Mutating an antibody Fv against an MbcA/ParS/Xre family antitoxin

The target, an MbcA/ParS/Xre antitoxin family protein from an unclassified Marinifilum (possibly one domain of it): MKQDENKTIDDPTPEDLLVKGVELFGSKVKFDHWMNCPNSFLGEIKPYYLMFESGGIKKIYDELIRLEYGVFR

The starting Fv: VH: EVQLVESGGGLVQPKGSLKLSCAASGFTFSDYDMNWVRQAPGKGLEWVARINSKSEGGVTYYADSVKDRFTISRDDSQSMLYLQMNNLKTEDTAMYYCVRSSIGYWGQGTSVTVSS VL: DIQMTQSPASLSASVGETVTITCRASGNVYFQFAWFQQKQGKSPQLLVYNSHNLADGVPSRFSGSGSGTQYSLKINSLQPEDFGSYYCQHLSSKPSTFGGGTKLEIK

Here is the predicted structure of the unmutated complex.
Amino acid sequence: MKQDENKTIDDPTPEDLLVKGVELFGSKVKFDHWMNCPNSFLGEIKPYYLMFESGGIKKIYDELIRLEYGVFR
Amino acid sequence: EVQLVESGGGLVQPKGSLKLSCAASGFTFSDYDMNWVRQAPGKGLEWVARINSKSEGGVTYYADSVKDRFTISRDDSQSMLYLQMNNLKTEDTAMYYCVRSSIGYWGQGTSVTVSS
Amino acid sequence: DIQMTQSPASLSASVGETVTITCRASGNVYFQFAWFQQKQGKSPQLLVYNSHNLADGVPSRFSGSGSGTQYSLKINSLQPEDFGSYYCQHLSSKPSTFGGGTKLEIK
């Protein structure tokens, strides 16, 4: 049983992004498309541009978690 | 309409000091990591320093070749990036570029020549 | 620190040819990889980010590929405007480095 008191990862890796994104969108192709489209919750830029800024991977990951909650709520 | 305009370059003697400036416009400056990258004449690109965005704590990083001699800083209210260069060496001769994020926009550069 | 070994250092090719430039990292960099073009007297311009995505406005004759420690930039059907220098860069939230560069001369 994994510990679930925090469903987000505090310091996600690129692999953590891929796993979560593929889970949410169903395929790597669909996740790649989402990563390459400007996103209003991330400042109207492509999430891929954030991937290489400090804290950017975390910001993208948190947005994936937010979308996951919206899908199931 | 993102613009980065470097200034403050020039000719300086070894062991001298110089402060470079970069005026930013066309984006919310405080949201972005900022970098200095240099290029010696006829040579490749060398990353010099980075300062993270304010929300990421403004943490600074330096290449080993400039550590303890150069200081990167930012003024978010004026959208300005700075590089204070002390104890300059001839090896510091280069074009210095202001760069938004690691893959972002590049300025046109300001030239620094360290020569006797 | 991750070192970037870029090859070849220089390359001469004719218009219409296809060329490939490679970059090897000393450790796994996943997709945190970019390619830049620098024309004589100009600042560098982004060509490829995330190892395989073309930056806006970059012609489709450019492509990036690779994984792990090996990455490549391919230029199909070279045009006169493609001459210049090319650099790879490892991109991360920590200090990053450039490859040594490739000077592409068209003759």

The target site comprised helical residues Pro14, Glu15, Leu17, Leu18, Phe31, Asp32, Asn36, Tyr48, Tyr49, Met51, Phe52 and Ile57, and loop residues Lys46, Glu53, Ser54 and Gly55. Binder residues are marked VH or VL and numbered sequentially along each chain; unmarked residues are the target's. Every structure and binding verdict here came from computation, not experiment. A script chose the mutations, applying them to the incumbent, the best design so far.

1. The first design carried VH p.Ile103Phe / VL p.Ser93Glu. The starting Fv had no reliable placement on the target, so neither old residue had assignable contacts. With these mutations, predicted association seemed to deteriorate. The variant could not be placed either, leaving no structural explanation.

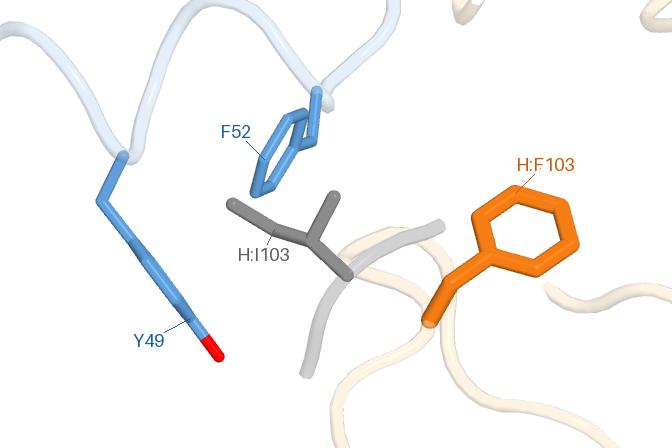
VH p.Ile103Phe with target Tyr49 and Phe52; close-ups show old side chains in gray, new ones in orange and target residues in blue. Only one of the repeated predictions is pictured each time, with dashes for its possible hydrogen bonds; the text goes by what most predictions agree on, which may be fewer bonds.

2. VH p.Ser53Lys changed a CDR-H2 serine, likewise without known contacts. The model flagged this design as probably tighter than the start, and it became the incumbent. The lysine formed a salt bridge with Glu53 and hydrogen-bonded to the side chain and backbone of Ser54. A long, positive side chain plausibly anchored the Fv on this acidic loop.

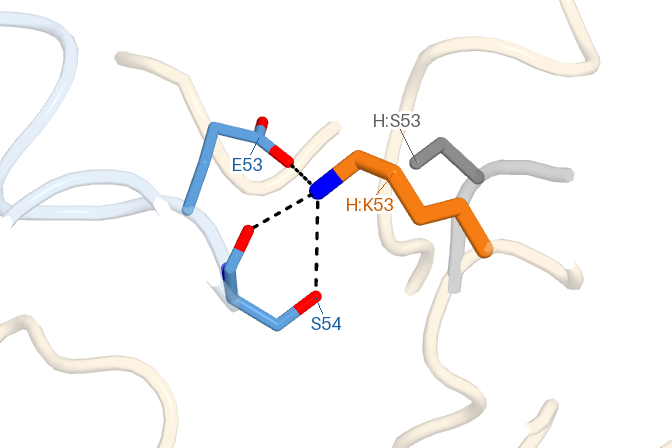
VH p.Ser53Lys with target Glu53 and Ser54.

3. In VH p.Glu56Thr / VL p.Gln32Leu, the old glutamate had rested against Ser54 and Gly55, while the glutamine had touched Met51 and hydrogen-bonded to its backbone. As for predicted binding, it was essentially unaffected, and the incumbent stayed. The threonine hydrogen-bonded to Ser54, and the leucine lay against Pro14 and Met51. Contacts gained may have balanced those lost.

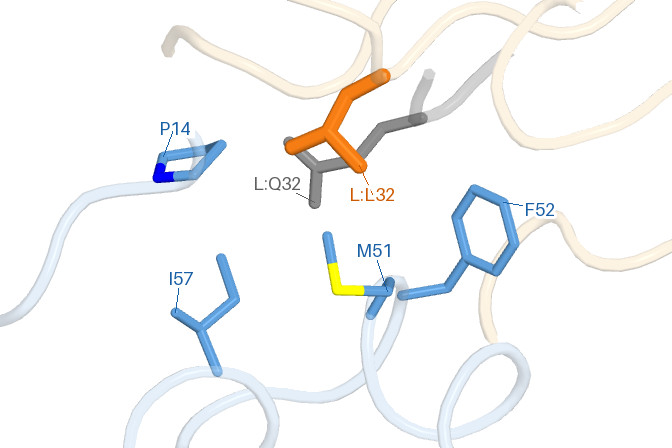
VL p.Gln32Leu with target Pro14, Met51, Phe52 and Ile57.

4. VL p.Gln32Glu / p.Asn50Gln altered that same glutamine and a CDR-L2 asparagine hydrogen-bonded to Tyr48. One would expect this variant to bind more weakly than the incumbent, and it was dropped. The glutamate only grazed Pro14, Met51 and Ile57, and the new glutamine touched Tyr48 without bonding. Losing two hydrogen bonds, or placing charge beside nonpolar residues, could explain the decline.

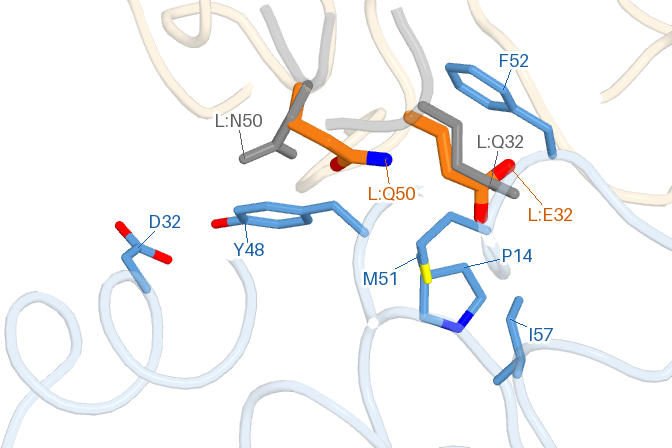
VL p.Gln32Glu / p.Asn50Gln with target Pro14, Asp32, Tyr48, Met51, Phe52 and Ile57.

5. VH p.Asp33Thr replaced a CDR-H1 aspartate that hydrogen-bonded to Ser54 and, through its own backbone, to Glu53, whose like charge lay close by. With this mutation, modelled association deteriorated sharply, and the design was discarded. No dependable pose remained. The aspartate's bonds to Ser54 apparently mattered more than any repulsion from Glu53.

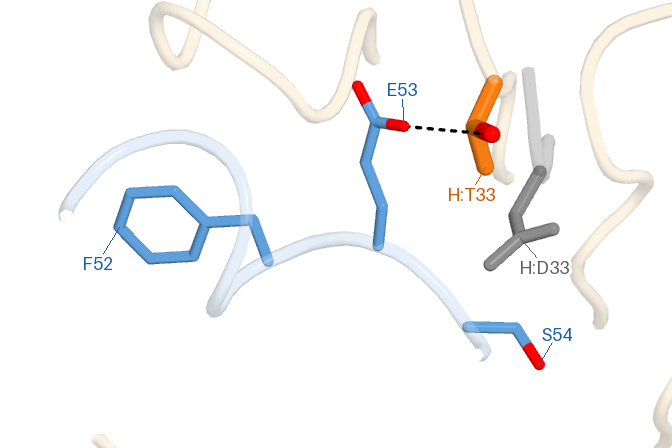
VH p.Asp33Thr with target Phe52, Glu53 and Ser54.

6. VH p.Asn52Tyr / p.Ile103Gly changed an asparagine lying against Ser54 and a CDR-H3 isoleucine touching Tyr49 and Phe52. The pair was flagged as probably far looser than the incumbent and rejected. The model could no longer place the Fv. Tyrosine may have crowded the loop, or glycine may have given up useful nonpolar contact.

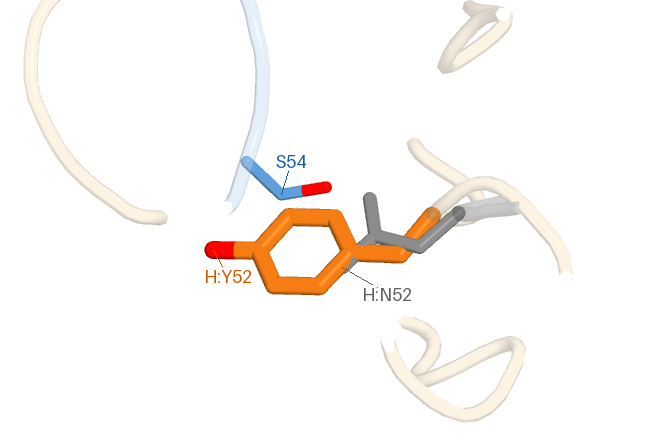
VH p.Asn52Tyr with target Ser54.

7. VH p.Glu56Asp / p.Ile103Phe shortened the acid beside Ser54 and Gly55 and enlarged the residue against Tyr49 and Phe52. Predicted binding suffered heavily, so the incumbent remained. The pose became uncertain. Phenylalanine here had also featured in design 1 and may have fitted poorly, but it was never tested alone.

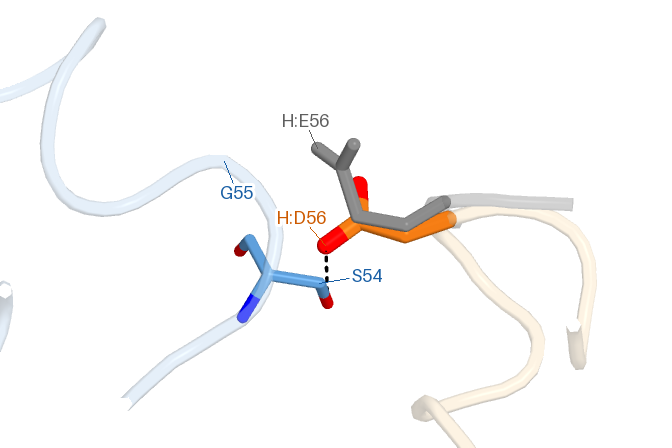
VH p.Glu56Asp with target Ser54 and Gly55.

8. VH p.Asp33Glu / VL p.Ser93Arg lengthened the aspartate bonded to Ser54 and replaced a CDR-L3 serine touching that same residue. One would expect this variant to bind much more weakly, and it was set aside. It had no credible pose. Preserving the charge while changing the reach may have broken the hydrogen bonds, although the bulky arginine could also have been responsible.

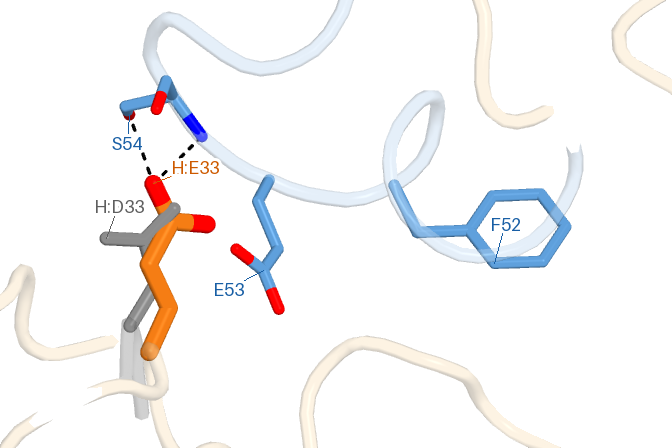
VH p.Asp33Glu with target Phe52, Glu53 and Ser54.

9. VH p.Ile103Phe / VL p.His52Arg changed the isoleucine against Tyr49 and Phe52 and a CDR-L2 histidine hydrogen-bonded to Asp32. With these mutations, computed association seemed to deteriorate greatly, and neither was kept. Placement was again unreliable. Arginine can pair well with aspartate, but its effect could not be separated from the phenylalanine's.

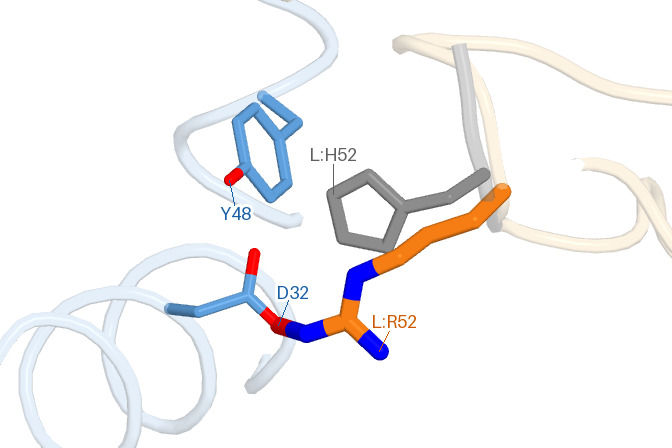
VL p.His52Arg with target Asp32 and Tyr48.

10. VH p.Asn52His / VL p.Ala34Val replaced the asparagine against Ser54 and a CDR-L1 alanine with no steady contact. The model flagged this design as probably tighter, making it the incumbent. The histidine kept the Ser54 contact, and the valine reached Phe52. Added nonpolar contact with that ring was a plausible cause, though neither mutation was isolated.

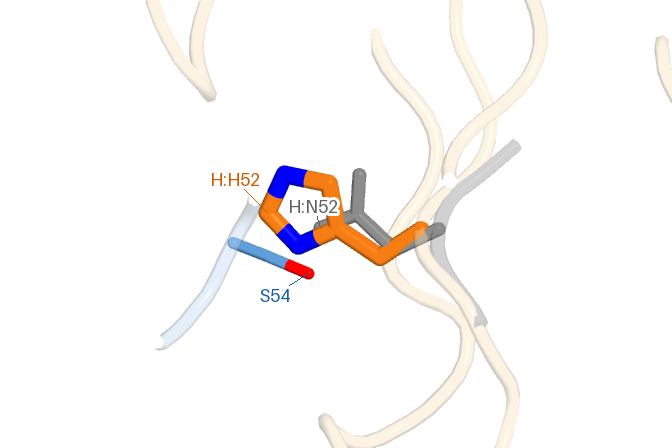
VH p.Asn52His with target Ser54.

11. VH p.Ser101Ala / VL p.Asp56Arg changed a CDR-H3 serine that brushed Phe52 and Glu53 and a CDR-L2 aspartate that brushed Lys46. Modelled binding suffered severely, and the incumbent stood. The pose was lost, which such faint contacts did not readily explain. Repulsion between arginine and Lys46, or loss of the serine hydroxyl, may have contributed.

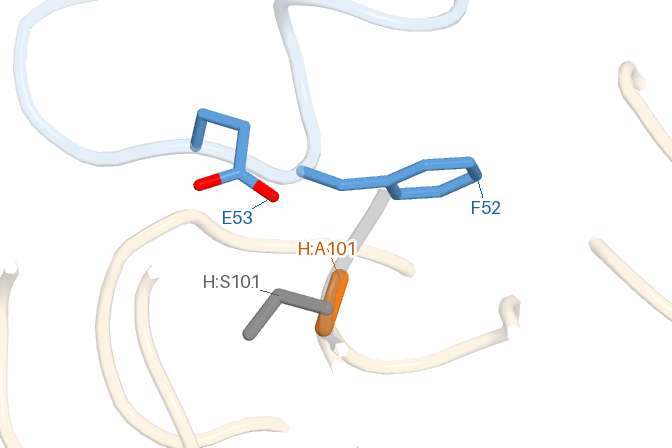
VH p.Ser101Ala with target Phe52 and Glu53.

12. VL p.Phe31Leu / p.Tyr49Asn replaced two aromatics. The CDR-L1 phenylalanine had touched Pro14, Leu18, Phe31, Tyr48 and Met51; the framework tyrosine had hydrogen-bonded to Asn36 and Lys46 and lain against target Tyr48 and Tyr49. One would expect this variant to bind more tightly, and it became the incumbent. Yet the leucine only skimmed Tyr48, and the asparagine target Tyr49. VL Asn50 gained contact with Phe52 but lost hydrogen bonds to Asp32 and Tyr48. These contacts did not explain the gain.

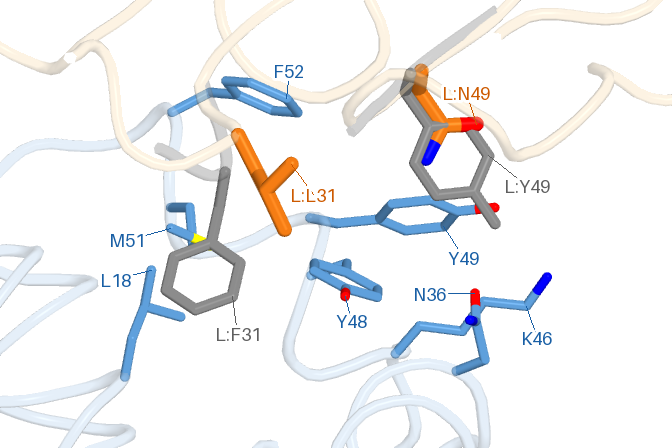
VL p.Phe31Leu / p.Tyr49Asn with target Leu18, Asn36, Lys46, Tyr48, Tyr49, Met51 and Phe52.

13. VH p.Asp33Gly / VL p.Tyr30Ile removed the aspartate bonded to Ser54 and a CDR-L1 tyrosine that covered Pro14, Glu15 and Leu18 and hydrogen-bonded to Glu15. With these mutations, predicted association deteriorated steeply, and both were abandoned. No trustworthy pose emerged. Design 5 suggested that losing the aspartate could suffice, though isoleucine also could not bond to Glu15.

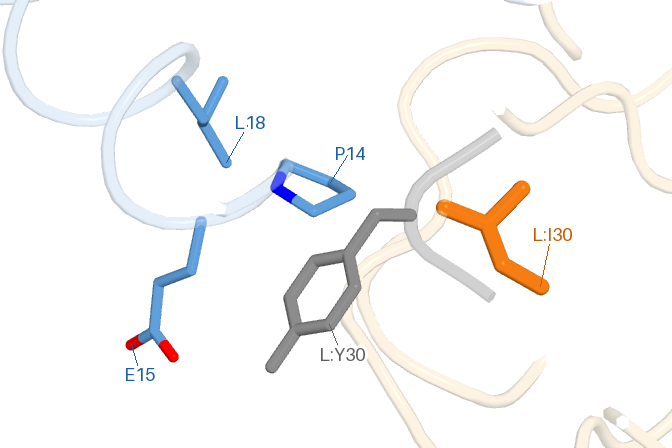
VL p.Tyr30Ile with target Pro14, Glu15 and Leu18.

14. VH p.Glu56Gly / p.Ile103Leu changed the glutamate against Ser54 and Gly55 and the isoleucine, which by then touched only target Tyr49. The design was flagged as probably much looser and dropped. The glycine scarcely reached Ser54, the leucine still met Tyr49, and VH Ser102 lost its backbone hydrogen bond to Glu53. The grip on the target loop may thus have slackened at two points.

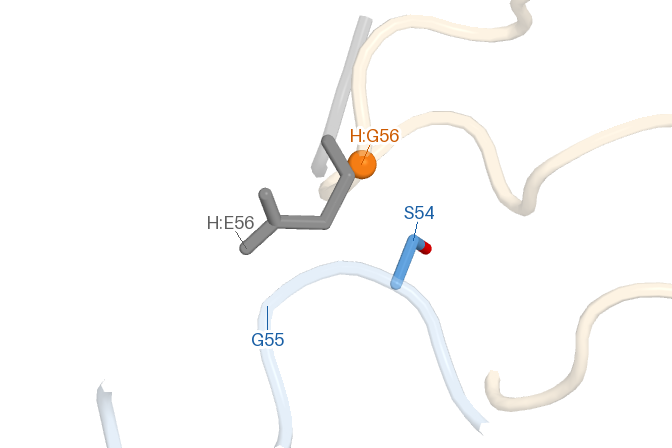
VH p.Glu56Gly with target Ser54 and Gly55.

15. VL p.Tyr30Thr / p.Ala55Glu replaced the tyrosine bonded to Glu15 and a CDR-L2 alanine without steady contacts. Predicted binding improved, giving a new incumbent. The threonine retained the Glu15 bond and contact with Pro14 and Leu18. The glutamate formed a salt bridge with Lys46 and hydrogen-bonded to target Tyr49. VL Leu31 settled against Leu17 and Tyr48, and VL Asn49 bonded to Asn36, while VL Val34 and VL Asn50 left Phe52. The new charge pair plausibly helped, but shared the credit with these other changes.

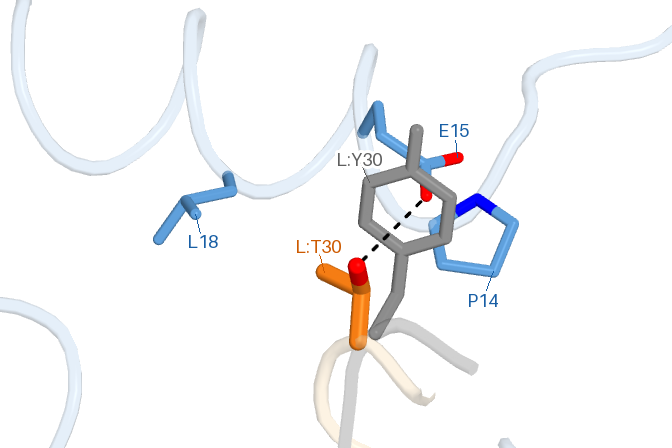
VL p.Tyr30Thr with target Pro14, Glu15 and Leu18.

16. VH p.Gly104Gln added a side chain at a CDR-H3 position with no steady contact. One would expect this variant to bind about as tightly as the incumbent, which was retained. The glutamine made no lasting contact either, presumably explaining the lack of effect.

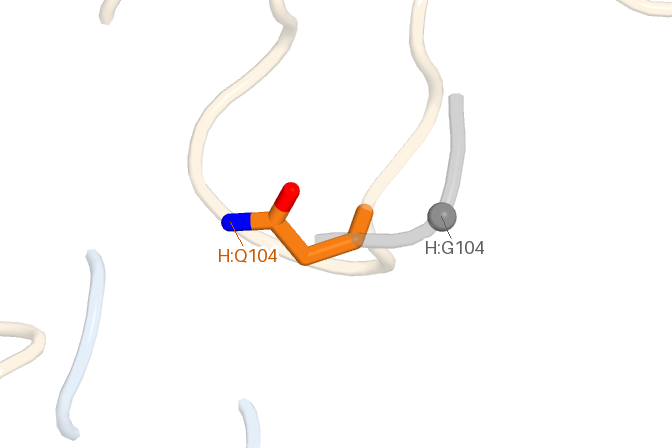
VH p.Gly104Gln, with no target residue close enough to draw.

17. VH p.Gly104Gln / VL p.Lys94Ile combined that mutation with one at a CDR-L3 lysine, also without steady contacts. With this pair, modelled association seemed to hold, and the incumbent stayed. The glutamine now touched target Tyr49; the isoleucine, VH Arg50 and VL Ser96 met Phe52; and VL Leu31 reached Pro14. However, VH Glu56 left Gly55, VH Ile103 left Tyr49 and VL Thr30 left Pro14, so gains and losses may have cancelled.

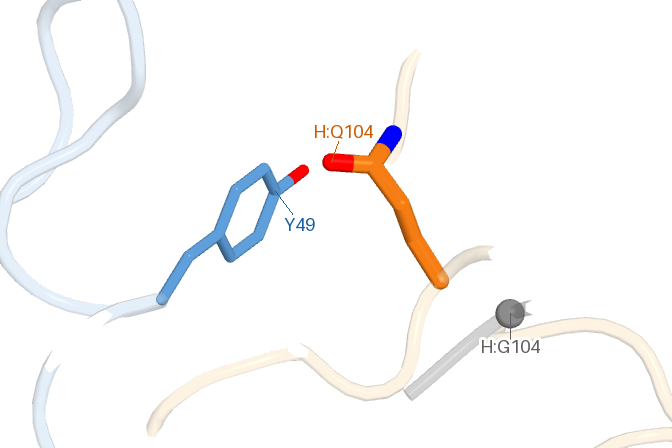
VH p.Gly104Gln with target Tyr49.

Design 15 was the overall best, with a confidently modelled interface and far better predicted binding than the start. It carried VH p.Asn52His / p.Ser53Lys and VL p.Tyr30Thr / p.Phe31Leu / p.Ala34Val / p.Tyr49Asn / p.Ala55Glu.

Its sequence: VH: EVQLVESGGGLVQPKGSLKLSCAASGFTFSDYDMNWVRQAPGKGLEWVARIHKKSEGGVTYYADSVKDRFTISRDDSQSMLYLQMNNLKTEDTAMYYCVRSSIGYWGQGTSVTVSS VL: DIQMTQSPASLSASVGETVTITCRASGNVTLQFVWFQQKQGKSPQLLVNNSHNLEDGVPSRFSGSGSGTQYSLKINSLQPEDFGSYYCQHLSSKPSTFGGGTKLEIK

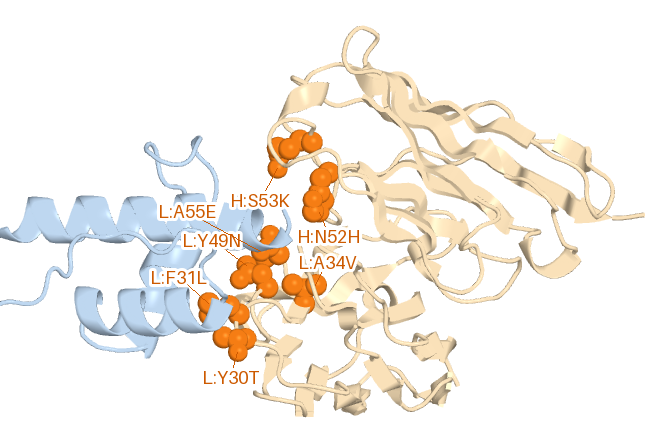
The final complex, with the target in pale blue, the binder in pale orange and side chains differing from the start as orange spheres.

The predictions favored a polar grip on the target's Glu53–Gly55 loop: a positive lysine at VH 53, a short aspartate at VH 33 and a hydroxyl at VH Ser101, with VH His52 and VH Glu56 alongside. On the helices, they favored aliphatic side chains: VL Leu31 against Leu17, Leu18, Tyr48 and Met51, VL Leu91 against Phe52, and VH Ile103 against Tyr49. Polar partners completed the modelled interface: VL Thr30 for Glu15, VL Gln32 for the Met51 backbone, VL Asn49 for Asn36, VL Asn50, His52 and Asn53 for target Asp32, and an acid at VL 55 for Lys46.

The predictions argued most directly against replacing VH Asp33. Every design that replaced VH Ile103 also fared worse, as did those with glycine at VH 56, glutamate at VL 32 or arginine at VL 56, though always alongside another mutation. Large aromatics were dispensable at VL 30, 31 and 49, and extra contacts alone did not guarantee tighter predicted binding.